The nanobody covered a surface on a DUF3842 family protein from Sporomusa where the target's N-terminus, neighboring loops and final helix met, with the C-terminal tail alongside. Every effect on binding described here was a computational judgment of a predicted structure, and nothing was measured.

Target sequence: MYIAVIDGQGGGIGRVIIDRVRNEFRNSVEILAIGTNSQATSVMLRAGANEGATGENAVICNIDEVDLILGPLSIILPNSMKGELTAKMAKRVVTCKARKILLPIHRNNIDLIGIQSEPLPHMVEELVIQMKHYIQSGRRE

Starting nanobody: EVQLVESGGGVVQPGGSLRLSCVASRIISPTRPMAWYRQTPGNQRDWLATITSSWGALYADSVKGRFTVSRDNAKNTVYLQMNSLRPEDTALYYCRDVRDDYWGQGTLVTVSS

This is the structural model for those sequences.
């Protein structure tokens, strides 16, 4: 299973995701870390990604090859992460065939109804549960 | 669109072995997650195993140690090796493309004395 983890700024969300996913799945998954900047990519590589790439063209060239996309909700929001996540990146992520499992973390002017605020580690545990459902279930409910 | 065709089912005695095959109609990426399920009449499909890469697979606890999933990428084929078969393994066995949610028609395995 080929997974893209997309993050920006300091790479902190991507780091926690990759650390937890690697601990759960070990070598049964391949992780491509895509940073919106080189620091985020490096942080995610150190967390246990197999490969890393940086920037808009890294998203464009790779997003159709992955099965699953993980990251904060901001990766589908145009001009998020202080403009480092371009409108083109957001469009490609939201429209590609890969399954998206995104944490409801963003700094945009958006209110999400039905969402409760939770600590990052708790949200990442739920993300792993949803990944297992993706792998094991005959359908997504 | 991908077509999946399972084969290798049949009748076997308890303690016996079978190898199921799932042939895809086009080339599948070596990292594409492919899975095996089984179903008995009146029940939901049970997940058995998923091959996630050339290096890894995941198994349900009920089949761990008895079943092994593998793939031959040159033949576009995924295998399920079933050892130490029991009467409760009698079911219709399905192959699935996990990403695109394509299913085969199934192959029947009957374990009886």
């Amino acid at each position: 299973m080929y997974i893209a983890v997309i993050d920006g700024q300091g790479g902190g969300i991507g780091r926690v995701i990759i650390d937890r996913v690697r601990n759960e799945f070990r070598n049964s998954v391949e992780i491509l870390a895509i940073g919106t900047n080189s620091q985020a990519t490096s942080v995610m590589l150190r967390a246990g990604a197999n490969e890393g790439a940086t920037g808009e063209n890294a998203v464009i060239c790779n997003i159709d090859e992955v099965d699953l996309i993980l990251g904060p909700l901001s990766i589908i929001l145009p001009n998020s992460m202080k403009g480092e996540l371009t409108a083109k990146m957001a469009k490609r992520v939201v429209t590609c065939k890969a399954r998206k499992i995104l944490l409801p973390i963003h700094r945009n002017n958006i209110d999400l109804i039905g969402i409760q605020s939770e600590p990052l580690p708790h949200m990442v545990e739920e993300l792993v549960i949803q990944m297992k459902h993706y792998i094991q279930s005959g359908r997504r409910e | 669109e991908v077509q999946l065709v399972e084969s290798g089912g049949g009748v076997v005695q308890p303690g016996g072995s079978l190898r199921l095959s799932c042939v895809a109609s086009r080339i599948i990426s070596p990292t594409r997650p492919m899975a095996w399920y089984r179903q008995t009449p009146g029940n939901q499909r049970d997940w058995l195993a998923t091959i996630t890469s050339s290096w890894g697979a995941l198994y349900a606890d009920s089949v761990k140690g008895r079943f092994t999933v593998s793939r031959d990428n040159a033949k576009n084929t995924v295998y399920l090796q079933m050892n130490s078969l029991r009467p409760e393994d009698t079911a219709l066995y399905y192959c699935r493309d996990v990403r695109d949610d394509y299913w085969g028609q199934g192959t029947l395995v009957t374990v009886s004395s």

Residues were numbered sequentially along each chain, not by an antibody scheme. All mutations were in the nanobody, and each was made on the running best, initially the starting design.

## Candidate 1: Asp101 to Tyr

Predicted affinity after mutating Asp101 to Tyr was reduced. This CDR3 aspartate had made no stable contact with the target, and the variant could not be placed reliably, so the contacts offered no explanation.

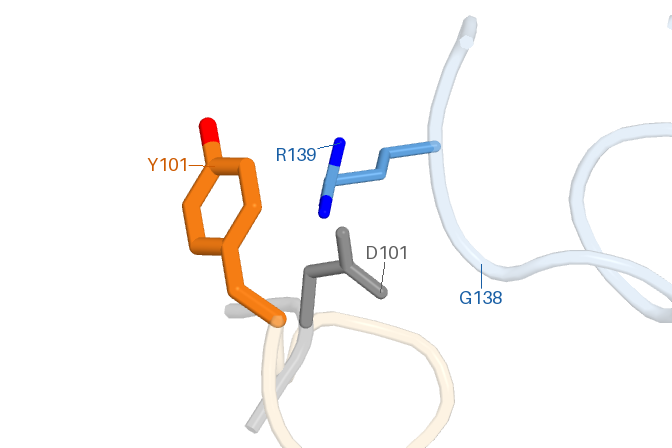
Asp101 to Tyr beside target Gly138 and Arg139, with the old side chain gray, the new one orange and target residues blue. Throughout, dashed lines are the polar contacts of just the one model drawn; a bond that most other predictions lack is treated as absent in the text.

## Candidate 2: Ala57 to Gln

Benchmarked against the running best, the Ala57 to Gln variant ranked lower for predicted binding. Ala57, in CDR2, had only grazed target Ser28. With the longer, polar glutamine the pose became uncertain, leaving the cause unclear.

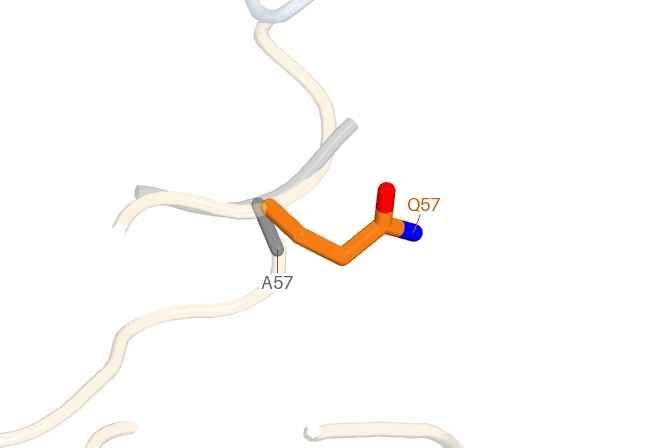
Ala57 to Gln laid onto the earlier pose, with no target residue near enough to draw.

## Candidate 3: Arg99 to Lys

Introduced into the running best, Arg99 to Lys produced a predicted loss in binding. The CDR3 arginine had hydrogen-bonded to the backbone of target Asp64. Lysine kept the positive charge, but that was not enough to preserve a well-defined complex.

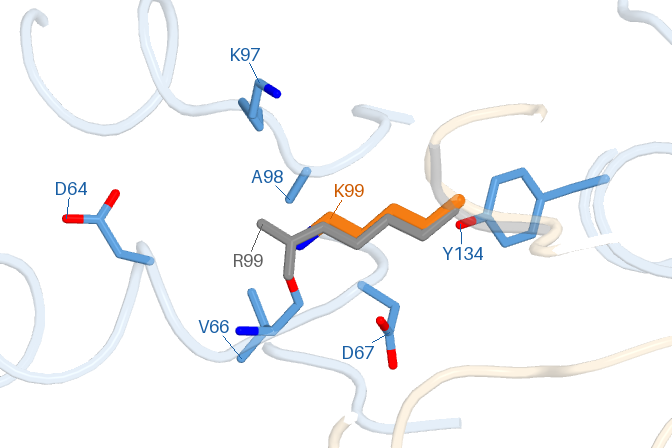
Arg99 to Lys laid onto the earlier pose, near target Asp64, Asp67, Lys97 and Tyr134.

## Candidate 4: Gly56 to Ser

For Gly56 to Ser, computed affinity declined from the running best. This CDR2 glycine had brushed target Ser28, and the variant had no dependable pose. Glycine permits backbone angles that strain other residues, and the loop may have relied on that freedom.

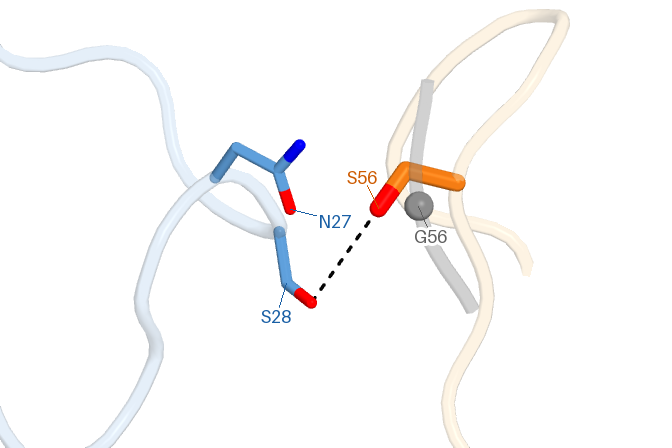
Gly56 to Ser beside target Asn27 and Ser28.

## Candidate 5: Arg96 to Ser

Modelled affinity after Arg96 to Ser was lower. From the base of CDR3, the arginine had hydrogen-bonded to the backbone of target Ser137 and rested against Gly138. The variant's placement was uncertain, and serine was probably too short to do either job.

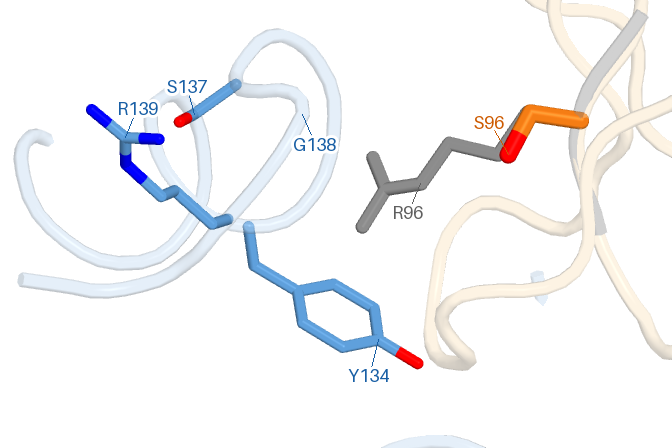
Arg96 to Ser laid onto the earlier pose, near target Tyr134, Ser137, Gly138 and Arg139.

## Candidate 6: Gly56 to Asn

The Gly56 to Asn variant ranked below the running best for predicted binding. Asparagine often substitutes for glycine in turns, yet it too left the pose unresolved. This suggested that the spot beside target Ser28 was best left without a side chain.

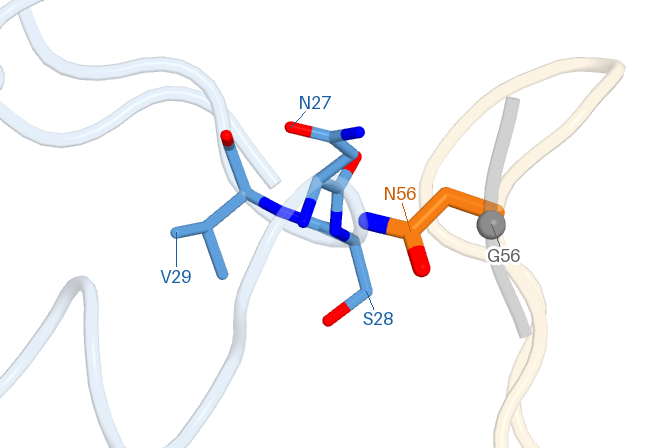
Gly56 to Asn laid onto the earlier pose, near target Asn27, Ser28 and Val29.

## Candidate 7: Arg96 to Phe

Arg96 to Phe brought a computed loss in binding, and no convincing pose emerged. Phenylalanine offered bulk but could not donate arginine's hydrogen bond to target Ser137, so size alone seemed insufficient.

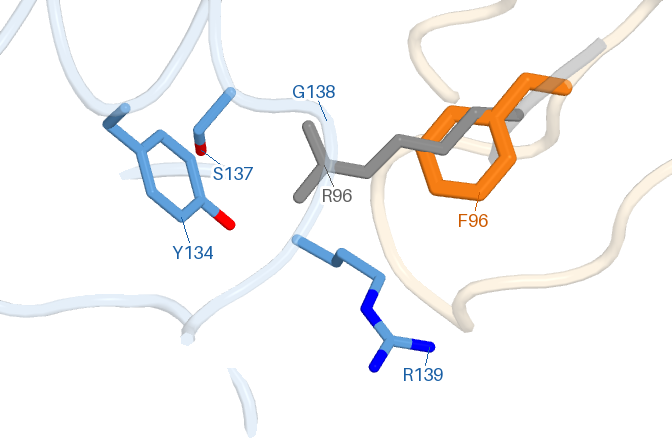
Arg96 to Phe beside target Tyr134, Ser137, Gly138 and Arg139.

## Candidate 8: Arg96 to Thr

With Arg96 to Thr, expected affinity fell below that of the running best. The complex was again poorly defined. Like serine, threonine carried a hydroxyl but probably could not reach target Ser137.

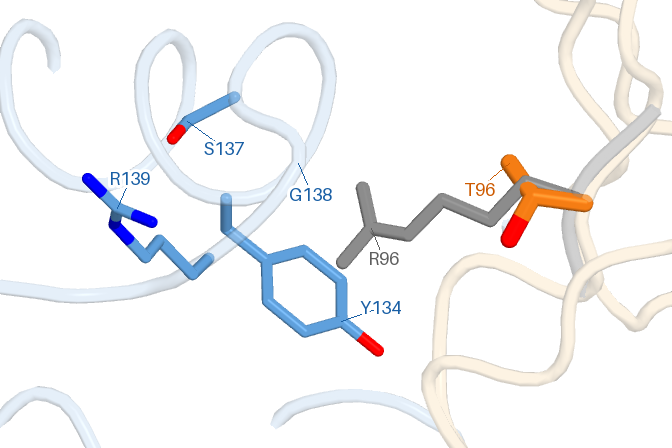
Arg96 to Thr laid onto the earlier pose, near target Tyr134, Ser137, Gly138 and Arg139.

## Candidate 9: Arg99 to Gly

Predicted affinity after Arg99 to Gly improved, and this candidate became the running best. The hydrogen bond to target Asp64 disappeared, and glycine only skimmed Tyr134 and Arg139. However, the nanobody's neighboring Val98 gained a backbone-to-backbone hydrogen bond with target Arg139. Removing the side chain, which lysine had not done, may have given CDR3 the room or flexibility to pair with the tail.

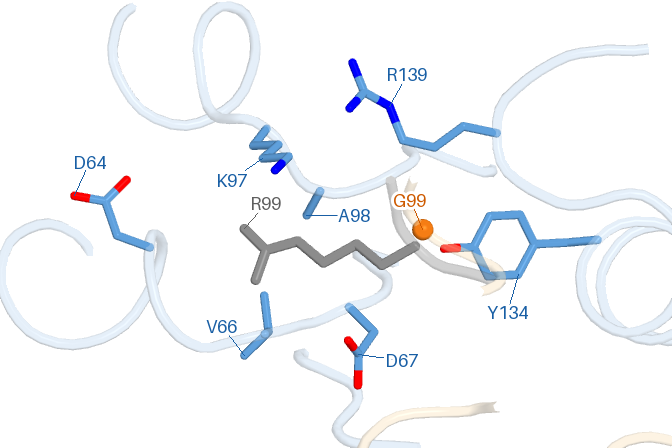
Arg99 to Gly near target Asp64, Asp67, Tyr134 and Arg139.

## Candidate 10: Gly99 to Leu

Against the new running best, the Gly99 to Leu variant ranked far lower for predicted binding. Glycine's light contact with target Tyr134 and Arg139 gave way to an unreliable pose. Leucine plausibly crowded the tail or restricted the loop, consistent with glycine's advantage over the long arginine and lysine.

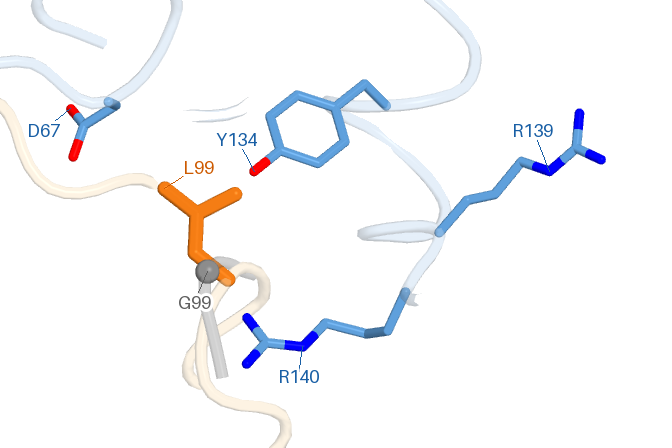
Gly99 to Leu near target Asp67, Tyr134, Arg139 and Arg140.

## Candidate 11: Arg32 to Tyr

Introducing Arg32 to Tyr produced a large predicted loss in binding. This CDR1 arginine had formed a salt bridge with target Asp67, which neutral tyrosine could not replace. The variant lacked a trustworthy pose, suggesting that the charge pair had helped anchor the nanobody.

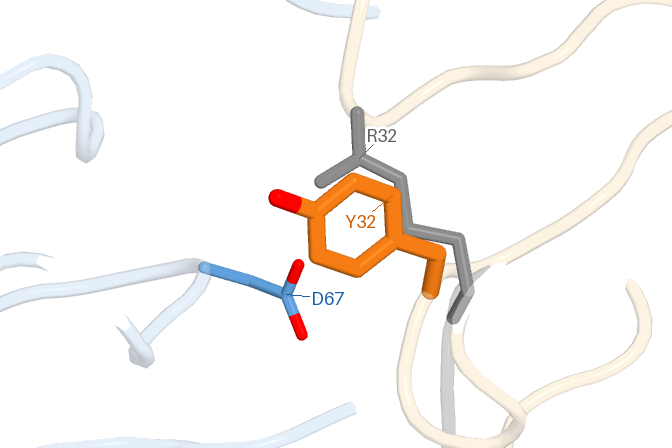
Arg32 to Tyr laid onto the earlier pose, beside target Asp67.

## Candidate 12: Asp101 to Tyr

For Asp101 to Tyr, now alongside Gly99, computed affinity improved on the running best, and the mutation was kept. Aspartate had made only glancing contact with target Arg139, whereas tyrosine lay against Arg139, Arg140 and Glu141. An aromatic ring offers a broad face to such long side chains. The nanobody's Pro33 also gained packing against target Met1, and its Arg96 against Gly138.

The same mutation had lowered predicted affinity in candidate 1, and the two backgrounds differed only at position 99. Glycine there may have arranged the loop and tail so that the ring had a surface to rest on.

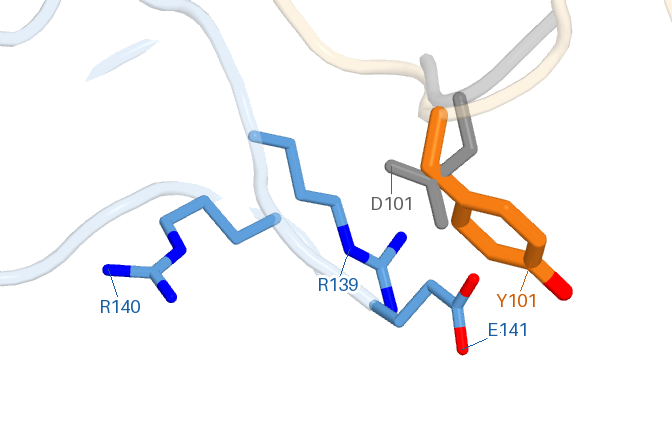
Asp101 to Tyr beside target Arg139, Arg140 and Glu141.

## Candidate 13: Thr52 to Leu

Modelled affinity after Thr52 to Leu was much improved, making this the running best. The CDR2 threonine had touched target Ile135 and hydrogen-bonded to the backbones of Met1 and Ser28. Leucine kept the main-chain bond to Met1, gave up the bond to Ser28, and nestled among Met1, Phe25, Ser28 and Ile135. Filling this mostly hydrophobic pocket apparently outweighed the lost polar contact.

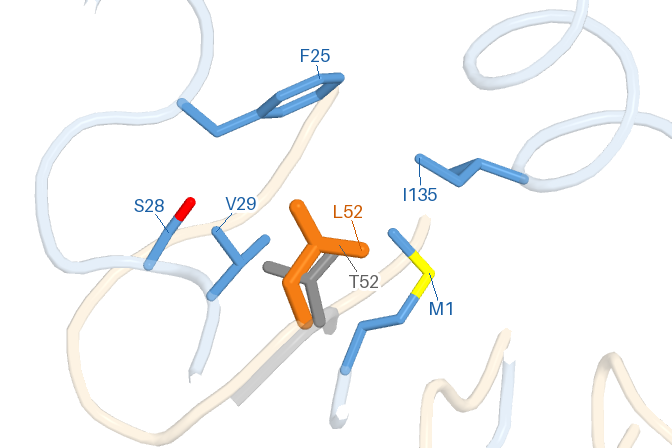
Thr52 to Leu among target Met1, Phe25, Ser28, Val29 and Ile135.

## Candidate 14: Arg96 to Asp

The Arg96 to Asp variant ranked far below the running best for predicted binding. Arginine by now hydrogen-bonded to the backbones of both target Ser137 and Arg139 and lay against Gly138. Aspartate held no lasting contact, and the nanobody's Tyr101 lost its packing on target Glu141. A negative charge might seem suited to an arginine-rich tail, but the partners here were probably backbone carbonyls, which need a hydrogen-bond donor.

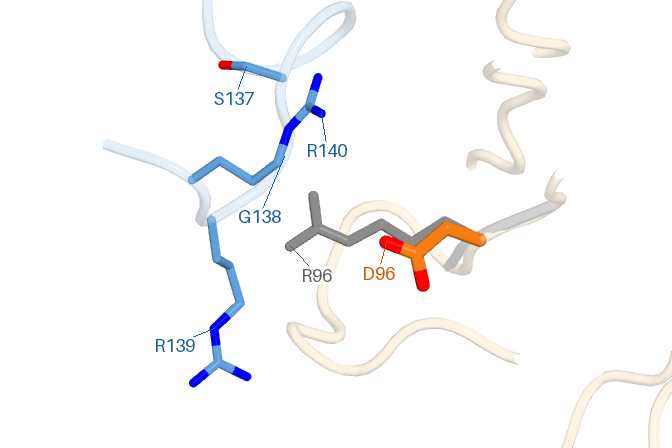
Arg96 to Asp beside target Ser137, Gly138, Arg139 and Arg140.

## Candidate 15: Leu52 to Ile

Leu52 to Ile caused a predicted loss in binding. Isoleucine kept the backbone bond to target Met1 and the contacts with Phe25, Ser28 and Ile135, but no longer packed against Met1. New packing between the nanobody's Ser53 and target Ser28 did not compensate. Like threonine, isoleucine branches close to the backbone, a shape that seemed to fit this pocket less well than leucine's.

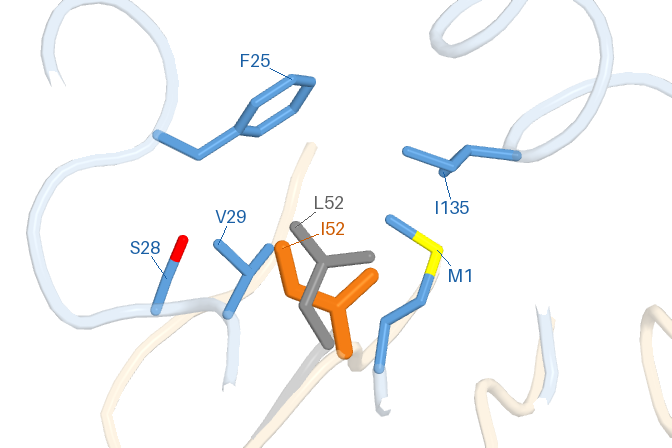
Leu52 to Ile among target Met1, Phe25, Ser28, Val29 and Ile135.

## Candidate 16: Arg96 to Thr

For Arg96 to Thr in this later background, expected affinity declined steeply from the running best. Threonine retained none of arginine's contacts with target Ser137, Gly138 and Arg139, and the nanobody's framework Tyr37 stopped packing against target Gln136. The gains elsewhere had evidently not made the long donor dispensable.

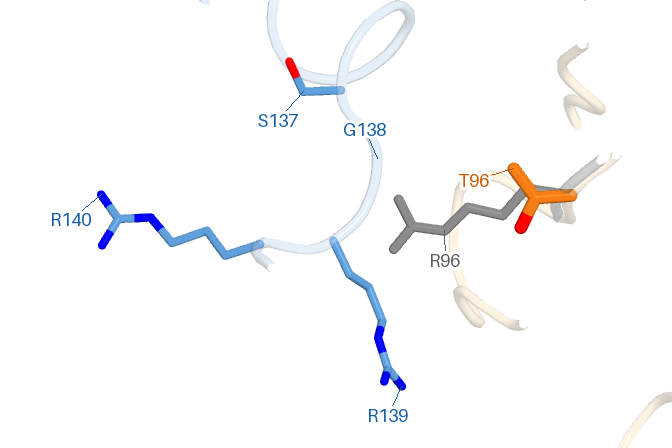
Arg96 to Thr beside target Ser137, Gly138, Arg139 and Arg140.

## Candidate 17: Trp55 to Tyr

Predicted affinity after Trp55 to Tyr was essentially unchanged, so tryptophan stayed. In CDR2 it had lightly touched target Asn27 and Ser28, while tyrosine packed against Asn27. This peripheral position appeared to accept either ring.

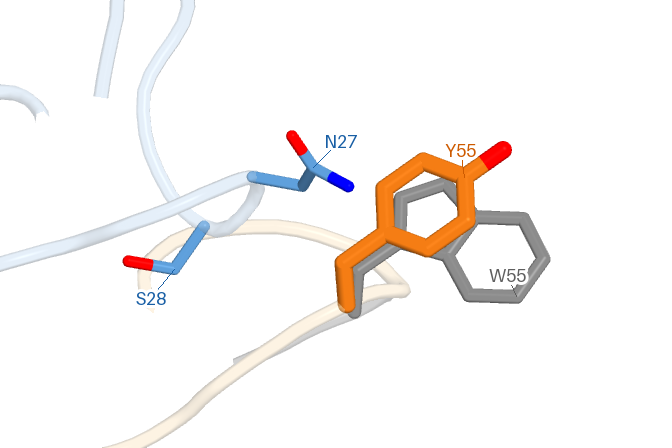
Trp55 to Tyr beside target Asn27 and Ser28.

## What the predictions favored

The best design was candidate 13, which combined Arg99 to Gly, Asp101 to Tyr and Thr52 to Leu. It ranked far above the start for predicted binding, with a confidently modelled interface.

Final nanobody: EVQLVESGGGVVQPGGSLRLSCVASRIISPTRPMAWYRQTPGNQRDWLATILSSWGALYADSVKGRFTVSRDNAKNTVYLQMNSLRPEDTALYYCRDVGDYYWGQGTLVTVSS

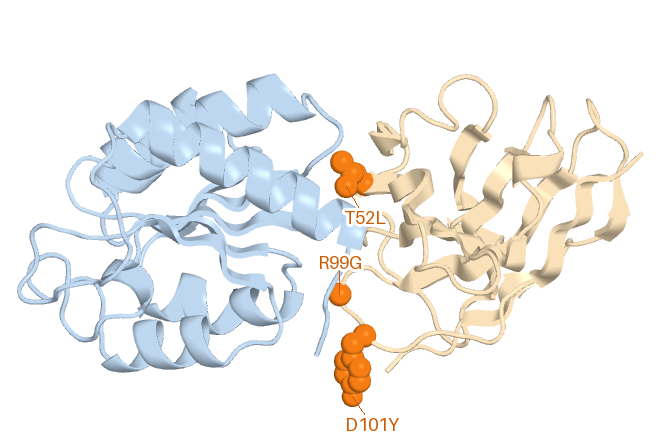
The final complex, with the target pale blue, the nanobody pale orange and the side chains that differ from the start as orange spheres.

The predictions favored leucine at nanobody position 52, filling the pocket of target Met1, Phe25 and Ile135, and arginine at 32, pairing with target Asp67. Along the target's tail, they favored arginine at 96 to bond with the backbone, glycine at 99 and, with that glycine present, tyrosine at 101. The nanobody's Tyr37, Trp47, Thr50, Leu58 and Val98 also held the end of the target's final helix, although none was varied.

The changes to avoid were short, acidic or hydrophobic replacements at 96, long or bulky side chains at 99, loss of the positive charge at 32, and branching near the backbone at 52. The small Gly56 and Ala57 were also best left alone, despite making almost no contact with the target.